# Side-chain swaps in a nanobody directed at a DUF4286 family protein

The target was a DUF4286 family protein from Porphyromonas gingivalis, possibly represented by a single domain. Its site comprised a helical stretch, the following loop and neighbouring strands. The binder was a 121-residue nanobody (VHH). All structures and binding effects described here were computed predictions, not laboratory measurements.

Target sequence: MVLYNITWVTEAAVEETLIDYLRSTFIPSVVSDGSMHSPALHRIEKGAQEEGVSLALHFFADQSTDIDEYWCGPGAKHIATLIGKFGNRVMGFATTMRRIEL

Starting nanobody sequence: QVQLQESGGGLVQAGGSLRLSCAASGTTEGISLTGWYRQAPGKEREFVAAILSNGYTLYADSVKGRFTISRDNAKNTVYLQMNSLKPEDTAVYYCAVEESDGGRIISPSYWGQGTQVTVSS

Predicted starting complex, target first:
């Protein structure tokens, strides 16, 4: 099982609008495509000296090749749509992680 | 670093065509995606089209069938052929590129200054 995490970085004024878009449009679109499942969204806690907002949005896939194929294809359209809406007020960083069973 | 040079914008009658160009220079071997976005006055910026380094193309529904994105690797230039233009296509068109570091960066690293497209009725 492989986790795909997108860290979205934005300013505080944009946070509510971004979360609303993720909840209503981005996440449903990604899940409906069938390769990604079990979405979760978290705000990354920051120290008092840190500014801005970092959100961690993750999905699971069965294999690493499913992640590469999806995000270099249909998933890229969903990301491009989000970037169109938010412009340079949002930055995204992706991390692929393998689940270690506990 | 990547520098982007946009060209090809202008005034055109409805039903006409324009071809936009986005020439990239600098350290271009890391570019994973080149995209076109547009913004009309008083509206939100929207995605138009993109081409990935593997040749995969993406189009917004509003332009599919009318616009074609292509790439000339020898010139490091991406083209947007815009046919059957409508007044609703009037906007500033921006070129943007994503640099890949193993696919980790998934938002544009560089944006062009924009080129105006005006479609008169």
């Amino acid at each position: 099982m492989v986790l795909y995490n997108i860290t979205w970085v934005t300013e505080a004024a944009v946070e509510e609008t971004l979360i609303d878009y993720l909840r209503s449009t981005f996440i449903p679109s990604v899940v409906s495509d069938g390769s990604m499942h079990s979405p979760a969204l978290h705000r990354i806690e920051k120290g008092a000296q840190e500014e801005g907002v970092s959100l961690a949005l993750h999905f699971f896939a069965d294999q690493s090749t499913d992640i590469d194929e999806y995000w270099c294809g249909p998933g890229a359209k969903h990301i491009a749509t989000l970037i169109g809406k938010f412009g340079n007020r949002v930055m995204g960083f992706a991390t692929t992680m393998r689940r270690i069973e506990l | 670093q990547v520098q982007l040079q946009e060209s090809g914008g202008g005034l055109v009658q409805a039903g006409g065509s324009l071809r936009l160009s986005c020439a990239a220079s600098g350290t271009t071997e890391g570019i994973s995606l080149t995209g076109w976005y547009r913004q009309a006055p008083g509206k939100e910026r929207e995605f138009v089209a993109a081409i990935l380094s593997n040749g995969y193309t993406l189009y917004a529904d509003s332009v599919k069938g009318r616009f074609t994105i292509s790439r000339d690797n020898a010139k490091n230039t991406v083209y947007l052929q815009m046919n059957s233009l409508k007044p609703e296509d009037t906007a500033v068109y921006y070129c943007a590129v994503e640099e890949s570091d193993g696919g980790r960066i998934i938002s544009p690293s560089y944006w062009g200054q924009g080129t105006q497209v005006t479609v008169s009725s």

Residues were numbered sequentially along each chain, not by an antibody scheme. All swaps were in the binder, and each mutant was compared with the parent sequence, meaning the best design up to that point.

## 1. CDR2 positions 52 and 58

With p.Leu52Tyr and p.Leu58Ser, predicted binding was much weaker. In the parent sequence, binder Leu52 lay against target Cys72, and binder Leu58 against target Ala76 and Lys77. The mutant could not be placed reliably on the target. Tyrosine may have crowded the helix, or serine may have offered too little nonpolar surface. Neither swap was kept.

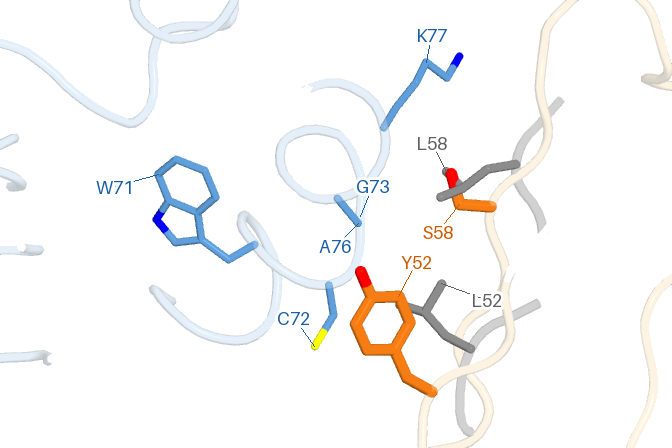
The swaps p.Leu52Tyr and p.Leu58Ser near target Cys72, Ala76 and Lys77, with old side chains gray, new ones orange and target residues blue. Throughout, dashed lines are the polar contacts of just the one model drawn; the text goes by what most predictions agree on, which may be fewer bonds.

## 2. CDR2 position 56 and CDR3 positions 104 and 106

Combining p.Tyr56Leu, p.Arg104Tyr and p.Ile106Trp lowered predicted affinity sharply. Binder Tyr56 had covered target Gly73, and binder Arg104 had shared a backbone hydrogen bond with target Ala94. Binder Ile106 had occupied a hydrophobic patch of target Ile6, Trp8, Ile79, Gly92 and Ala94, bonding backbone to backbone with Gly92. No dependable binding geometry emerged. Tryptophan may have been too bulky, but the swaps were not separated, and all were discarded.

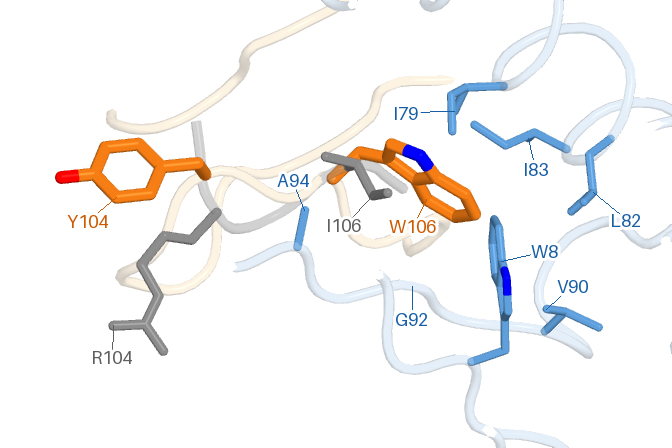
The swaps p.Ile106Trp and p.Arg104Tyr beside target Trp8, Ile79, Gly92 and Ala94.

## 3. CDR2 positions 52 and 56 and CDR3 position 104

The set p.Leu52Tyr, p.Tyr56Asn and p.Arg104Ile was predicted to diminish binding. It altered the binder residues facing target Cys72, Gly73 and Ala94, respectively, and left the arrangement of the complex uncertain. Asparagine removed an aromatic face from the helix, although no single swap could be blamed. The parent sequence stood.

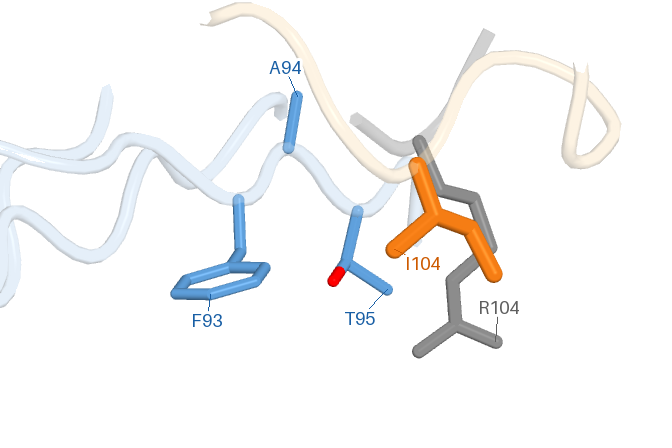
The swap p.Arg104Ile alongside target Phe93, Ala94 and Thr95.

## 4. CDR2 position 56 and CDR3 position 105

Predicted affinity was lower for p.Tyr56Arg with p.Ile105Leu. Binder Tyr56 had rested on target Gly73 and binder Ile105 on target Phe93; the mutant's contacts could not be trusted. A flexible, charged arginine may have covered the glycine poorly, while leucine lacked the beta branch that suits an extended backbone. Both swaps were dropped.

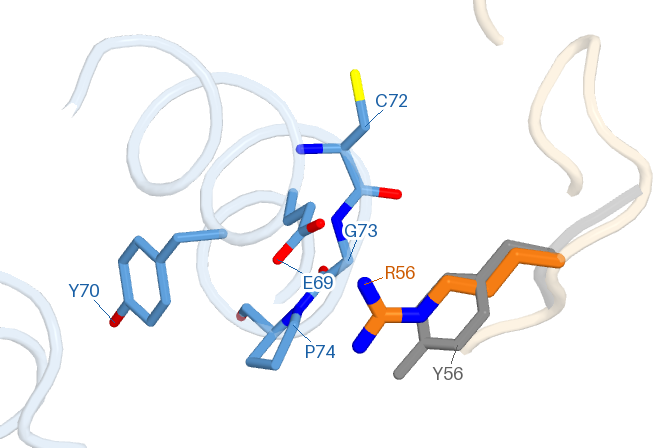
The swap p.Tyr56Arg, overlaid on the parent's pose, near target Cys72, Gly73 and Pro74.

## 5. CDR2 position 58

On its own, p.Leu58Tyr gave weaker predicted binding and was rejected. The binder's leucine had touched target Ala76 and Lys77, whereas the tyrosine mutant had no well-defined placement. Space against this part of the helix may have been too limited for a ring.

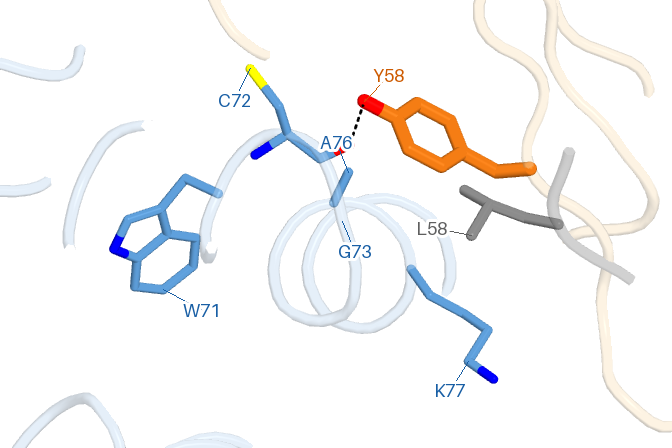
The swap p.Leu58Tyr facing target Gly73, Ala76 and Lys77.

## 6. CDR3 position 105

The single swap p.Ile105Tyr was predicted to diminish binding, so isoleucine stayed. Binder Ile105 had leaned on target Phe93, and although two aromatic rings can stack, no convincing complex resulted. As with leucine, the loss of beta branching beside a target strand was a possible cause.

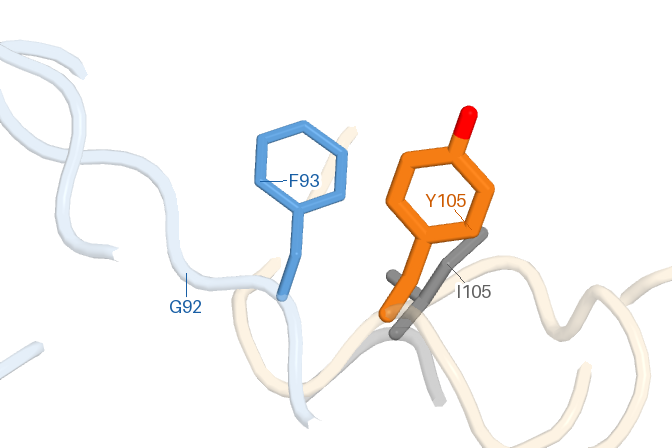
The swap p.Ile105Tyr next to target Gly92 and Phe93.

## 7. CDR3 position 103

Predicted affinity fell with p.Gly103Tyr, and the parent sequence was retained. Binder Gly103 had only grazed target Ala94, and the mutant's position was unresolved, so contacts explained little. Glycine permits backbone angles that other residues disfavor, and the loop may have needed that freedom.

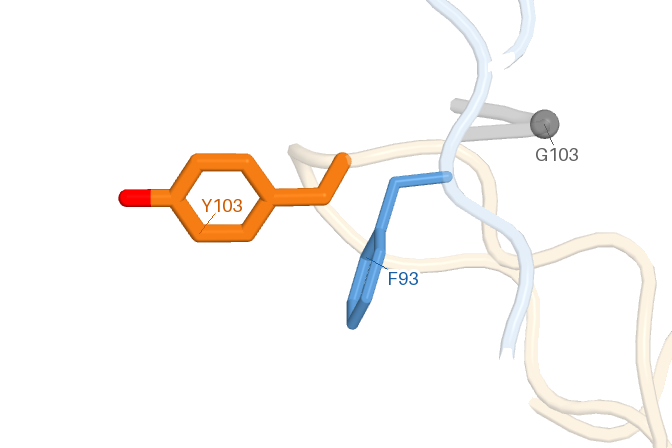
The swap p.Gly103Tyr, superimposed on the parent's pose, near target Phe93.

## 8. CDR2 position 58

Predicted binding was stronger with p.Leu58Val, which became part of the parent sequence. The binder's valine kept the contact with target Lys77 but no longer reached Ala76. Elsewhere, binder Tyr56 gained contact with target Pro74, and binder Ile106 lost contact with target Ala94. Given the tyrosine result, a compact side chain here plausibly let CDR2 settle better against the helix.

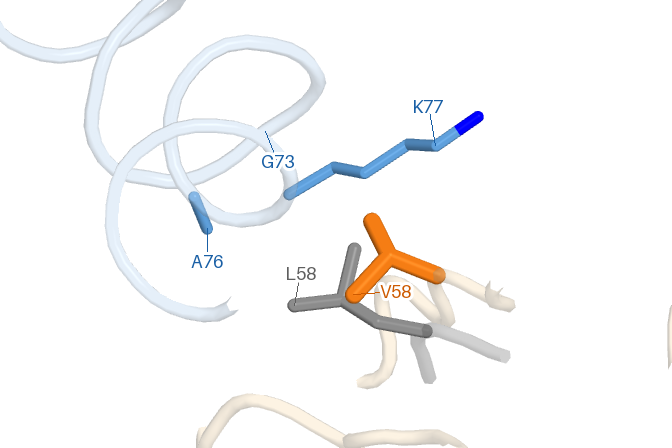
The swap p.Leu58Val beside target Gly73, Ala76 and Lys77.

## 9. CDR2 positions 54 and 58 and CDR3 position 107

Together, p.Asn54Tyr, p.Val58Gln and p.Ser107Leu produced far lower predicted affinity. Binder Asn54 had hydrogen-bonded to the backbone of target Cys72, and binder Val58 had met target Lys77. Binder Ser107 had touched target Met91 and bonded to the backbone of Gly92. The mutant found no credible fit. Losing the asparagine's bond or lengthening residue 58 could have contributed, but individual effects were unknown. None was carried forward.

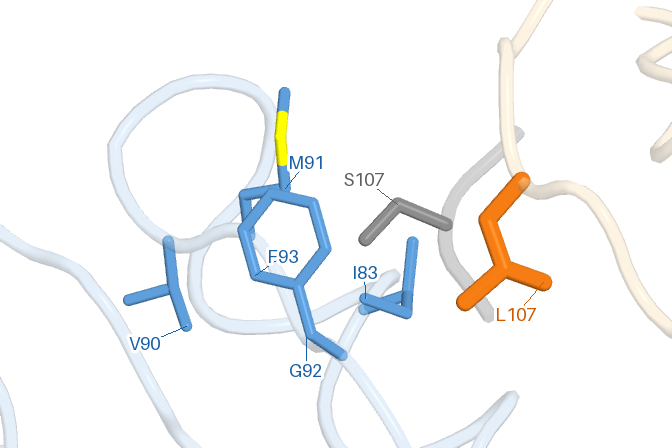
The swap p.Ser107Leu, placed on the parent's pose, near target Ile83, Met91 and Gly92.

## 10. CDR3 position 107

The swap p.Ser107Phe was predicted to boost binding and was adopted. Where the binder's serine had met only target Met91 and Gly92, phenylalanine contacted target Ile6, Trp8, Ile79, Ile83, Gly92, Phe93 and Ala94 and formed a backbone-to-backbone hydrogen bond with Gly92. Binder Ile105 gained a similar bond with target Ala94. Binder Tyr37 also reached target Ala80, and the backbone of binder Tyr59 bonded to target Lys77.

In the starting design, binder Ile106 had held this patch and binder Arg104 had paired with target Ala94. CDR3 therefore appeared to have slid by one residue, burying a hydrophobic side chain between helix and strands while preserving strand pairing.

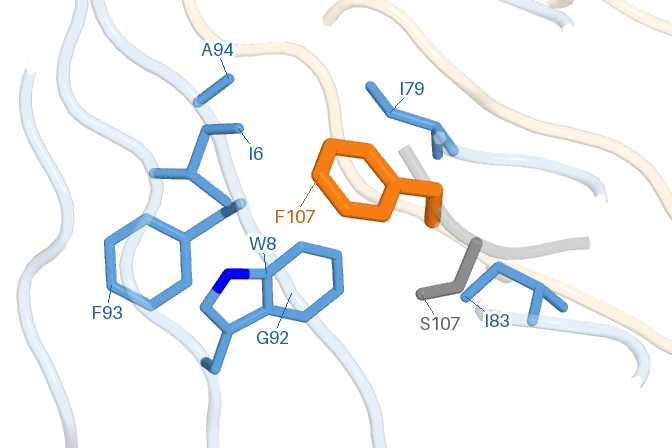
The swap p.Ser107Phe among target Ile6, Trp8, Ile79, Ile83 and Gly92 to Ala94.

## 11. CDR3 positions 100 and 108

Predicted binding was essentially unchanged by p.Ser100Lys with p.Pro108Lys, and the pair was not kept. Binder residue 100 had no persistent target contact before or after. Binder Lys108 retained proline's contact with target Met91 but not with Ile83. Binder Tyr37 and Arg45 gained hydrogen bonds to the target backbone at Ala80 and Gly84, and binder Phe47 reached target Thr81. Lost contacts, between binder Tyr37 and target Ile83 and between binder Phe107 and target Phe93, may have offset these gains.

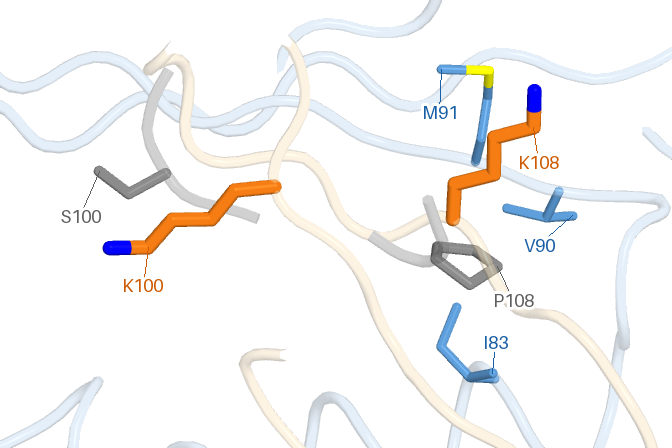
The swaps p.Ser100Lys and p.Pro108Lys, with target Ile83, Val90 and Met91.

## 12. CDR2 position 56

With p.Tyr56Phe alone, predicted binding was far weaker, and tyrosine was retained. Binder Tyr56 had lain across target Gly73 and Pro74, but the mutant could not be positioned with any certainty. Only a hydroxyl was removed, and no hydrogen bond to the target had been identified for it, so the contacts did not explain the size of the loss.

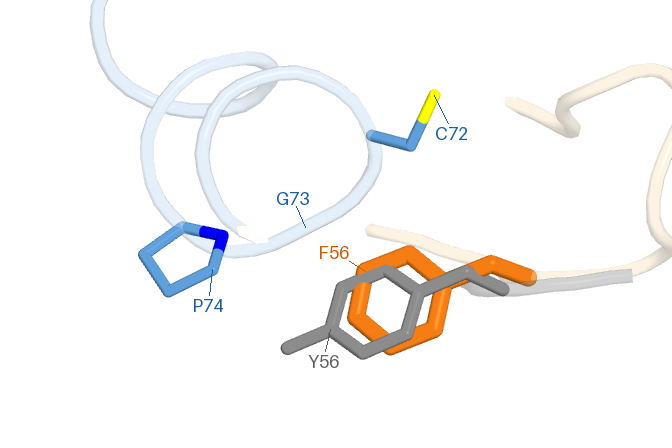
The swap p.Tyr56Phe over target Cys72, Gly73 and Pro74.

## 13. CDR2 position 58 and CDR3 position 98

The pair p.Val58Thr and p.Glu98Leu gave higher predicted affinity, and both entered the parent sequence. Binder Thr58 met target Lys77 as valine had. Binder Glu98 had merely brushed target Ile79, whereas Leu98 sat against target Ile83. Binder Leu33 gained contact with target Ala80, and binder Tyr37 and Arg45 bonded to the target backbone at Ala80 and Gly84.

Binder Tyr37, Ile105 and Phe107 lost their respective interactions with target Ile83, Ala94 and Ile6. Removing a charge beside nonpolar helix residues was a plausible benefit, although this mutant did not isolate it.

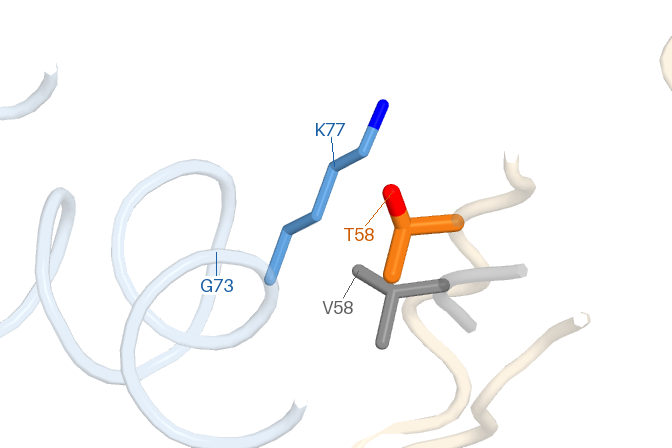
The swap p.Val58Thr near target Gly73 and Lys77.

## 14. CDR1 position 32

The swap p.Ser32Ala left predicted affinity about the same and was not adopted. Neither side chain at this binder position engaged the target consistently, which fitted the neutral result.

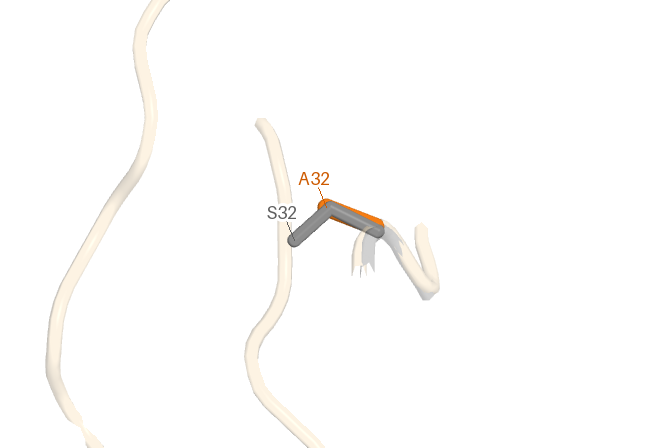
The swap p.Ser32Ala, with no target residue close enough to be drawn.

## 15. CDR1 position 29, CDR2 position 52 and CDR3 position 108

Predicted binding was stronger with p.Glu29Asp, p.Leu52Val and p.Pro108Lys, and all were carried forward. Binder residue 29 made no lasting target contact in either form. Binder Val52 kept target Cys72 but gave up Ala76, and binder Lys108 touched target Met91 as proline had.

Binder Ile105 regained its backbone bond with target Ala94, and binder Phe107 its contact with target Ile6. Against this, the backbone of binder Ser109 lost a bond to target Asn88, and binder Lys64 approached the like-charged target Lys77. A smaller residue 52 may have eased the fit against the helix, but credit could not be assigned.

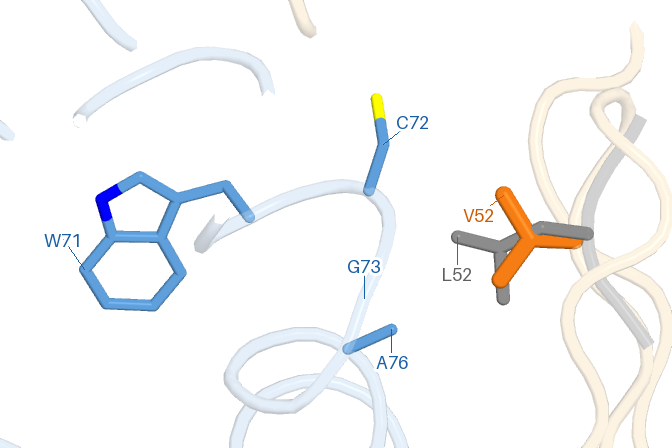
The swap p.Leu52Val beside target Cys72, Gly73 and Ala76.

## 16. CDR3 position 107

Predicted affinity held roughly level with p.Phe107Ile, so phenylalanine remained. The binder's isoleucine kept contact with target Trp8, Ile79 and Gly92, along with the backbone bond to Gly92. It lost target Ile6 and Ala94 but gained Ile83. The patch apparently accepted either an aromatic or a branched aliphatic side chain.

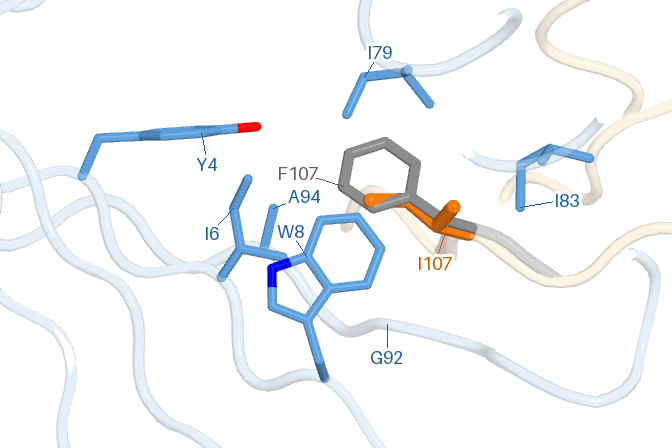
The swap p.Phe107Ile among target Ile6, Trp8, Ile79, Ile83 and Gly92.

## 17. CDR2 position 58

The reversal p.Thr58Val made no appreciable difference to predicted binding, and threonine stayed. Both binder residues touched target Lys77, suggesting that their shared compact, branched shape mattered more than polarity. This also pointed to p.Glu98Leu as the likelier source of the gain in mutant 13, although the background had since changed.

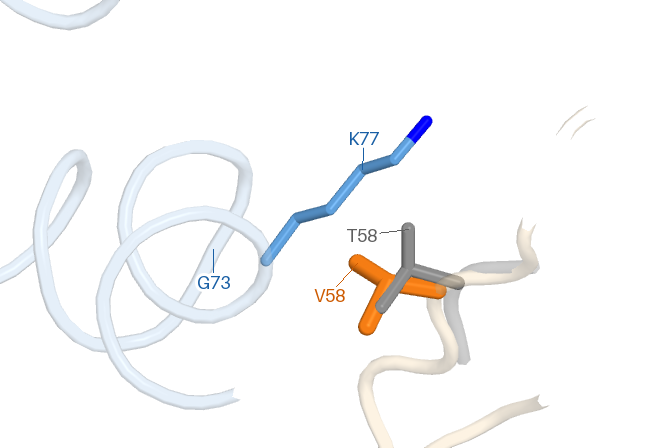
The swap p.Thr58Val next to target Gly73 and Lys77.

## Final design and target preferences

The best design was mutant 15, which differed from the start by p.Glu29Asp, p.Leu52Val, p.Leu58Thr, p.Glu98Leu, p.Ser107Phe and p.Pro108Lys. Its predicted binding was much stronger than the starting nanobody's, and its interface was modelled with confidence.

Final nanobody sequence: QVQLQESGGGLVQAGGSLRLSCAASGTTDGISLTGWYRQAPGKEREFVAAIVSNGYTTYADSVKGRFTISRDNAKNTVYLQMNSLKPEDTAVYYCAVLESDGGRIIFKSYWGQGTQVTVSS

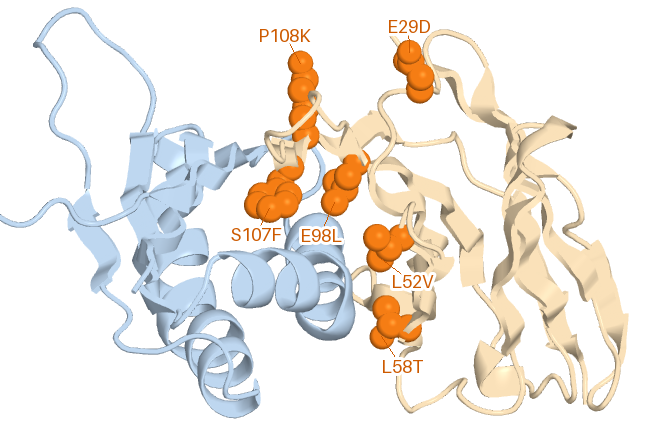
The final complex, with the target pale blue, the binder pale orange and side chains that differ from the start shown as orange spheres.

On the strand side, the predictions favored phenylalanine or isoleucine at binder position 107, against target Trp8, Ile79 and Gly92. Backbone bonds from binder residues 105 and 107 to target Ala94 and Gly92 held CDR3 alongside the strand, with binder Ile106 on target Phe93.

Along the helix, they favored valine or threonine at binder position 58 and tyrosine at 56, over target Gly73 and Pro74. Less directly, they supported binder Val52 and Asn54 at target Cys72, and nonpolar Leu98 at target Ile83. The unaltered framework also carried the interface: binder Tyr37, Phe47 and Trp111 covered the helix, while binder Glu44 and Asp61 formed salt bridges with target Lys85 and Lys77.

The predictions disfavored tyrosine at binder positions 58, 103 and 105, and even phenylalanine in place of Tyr56. Tyrosine at 52 or 54 and tryptophan at 106 fared poorly only in combinations, so the case for avoiding them was less certain.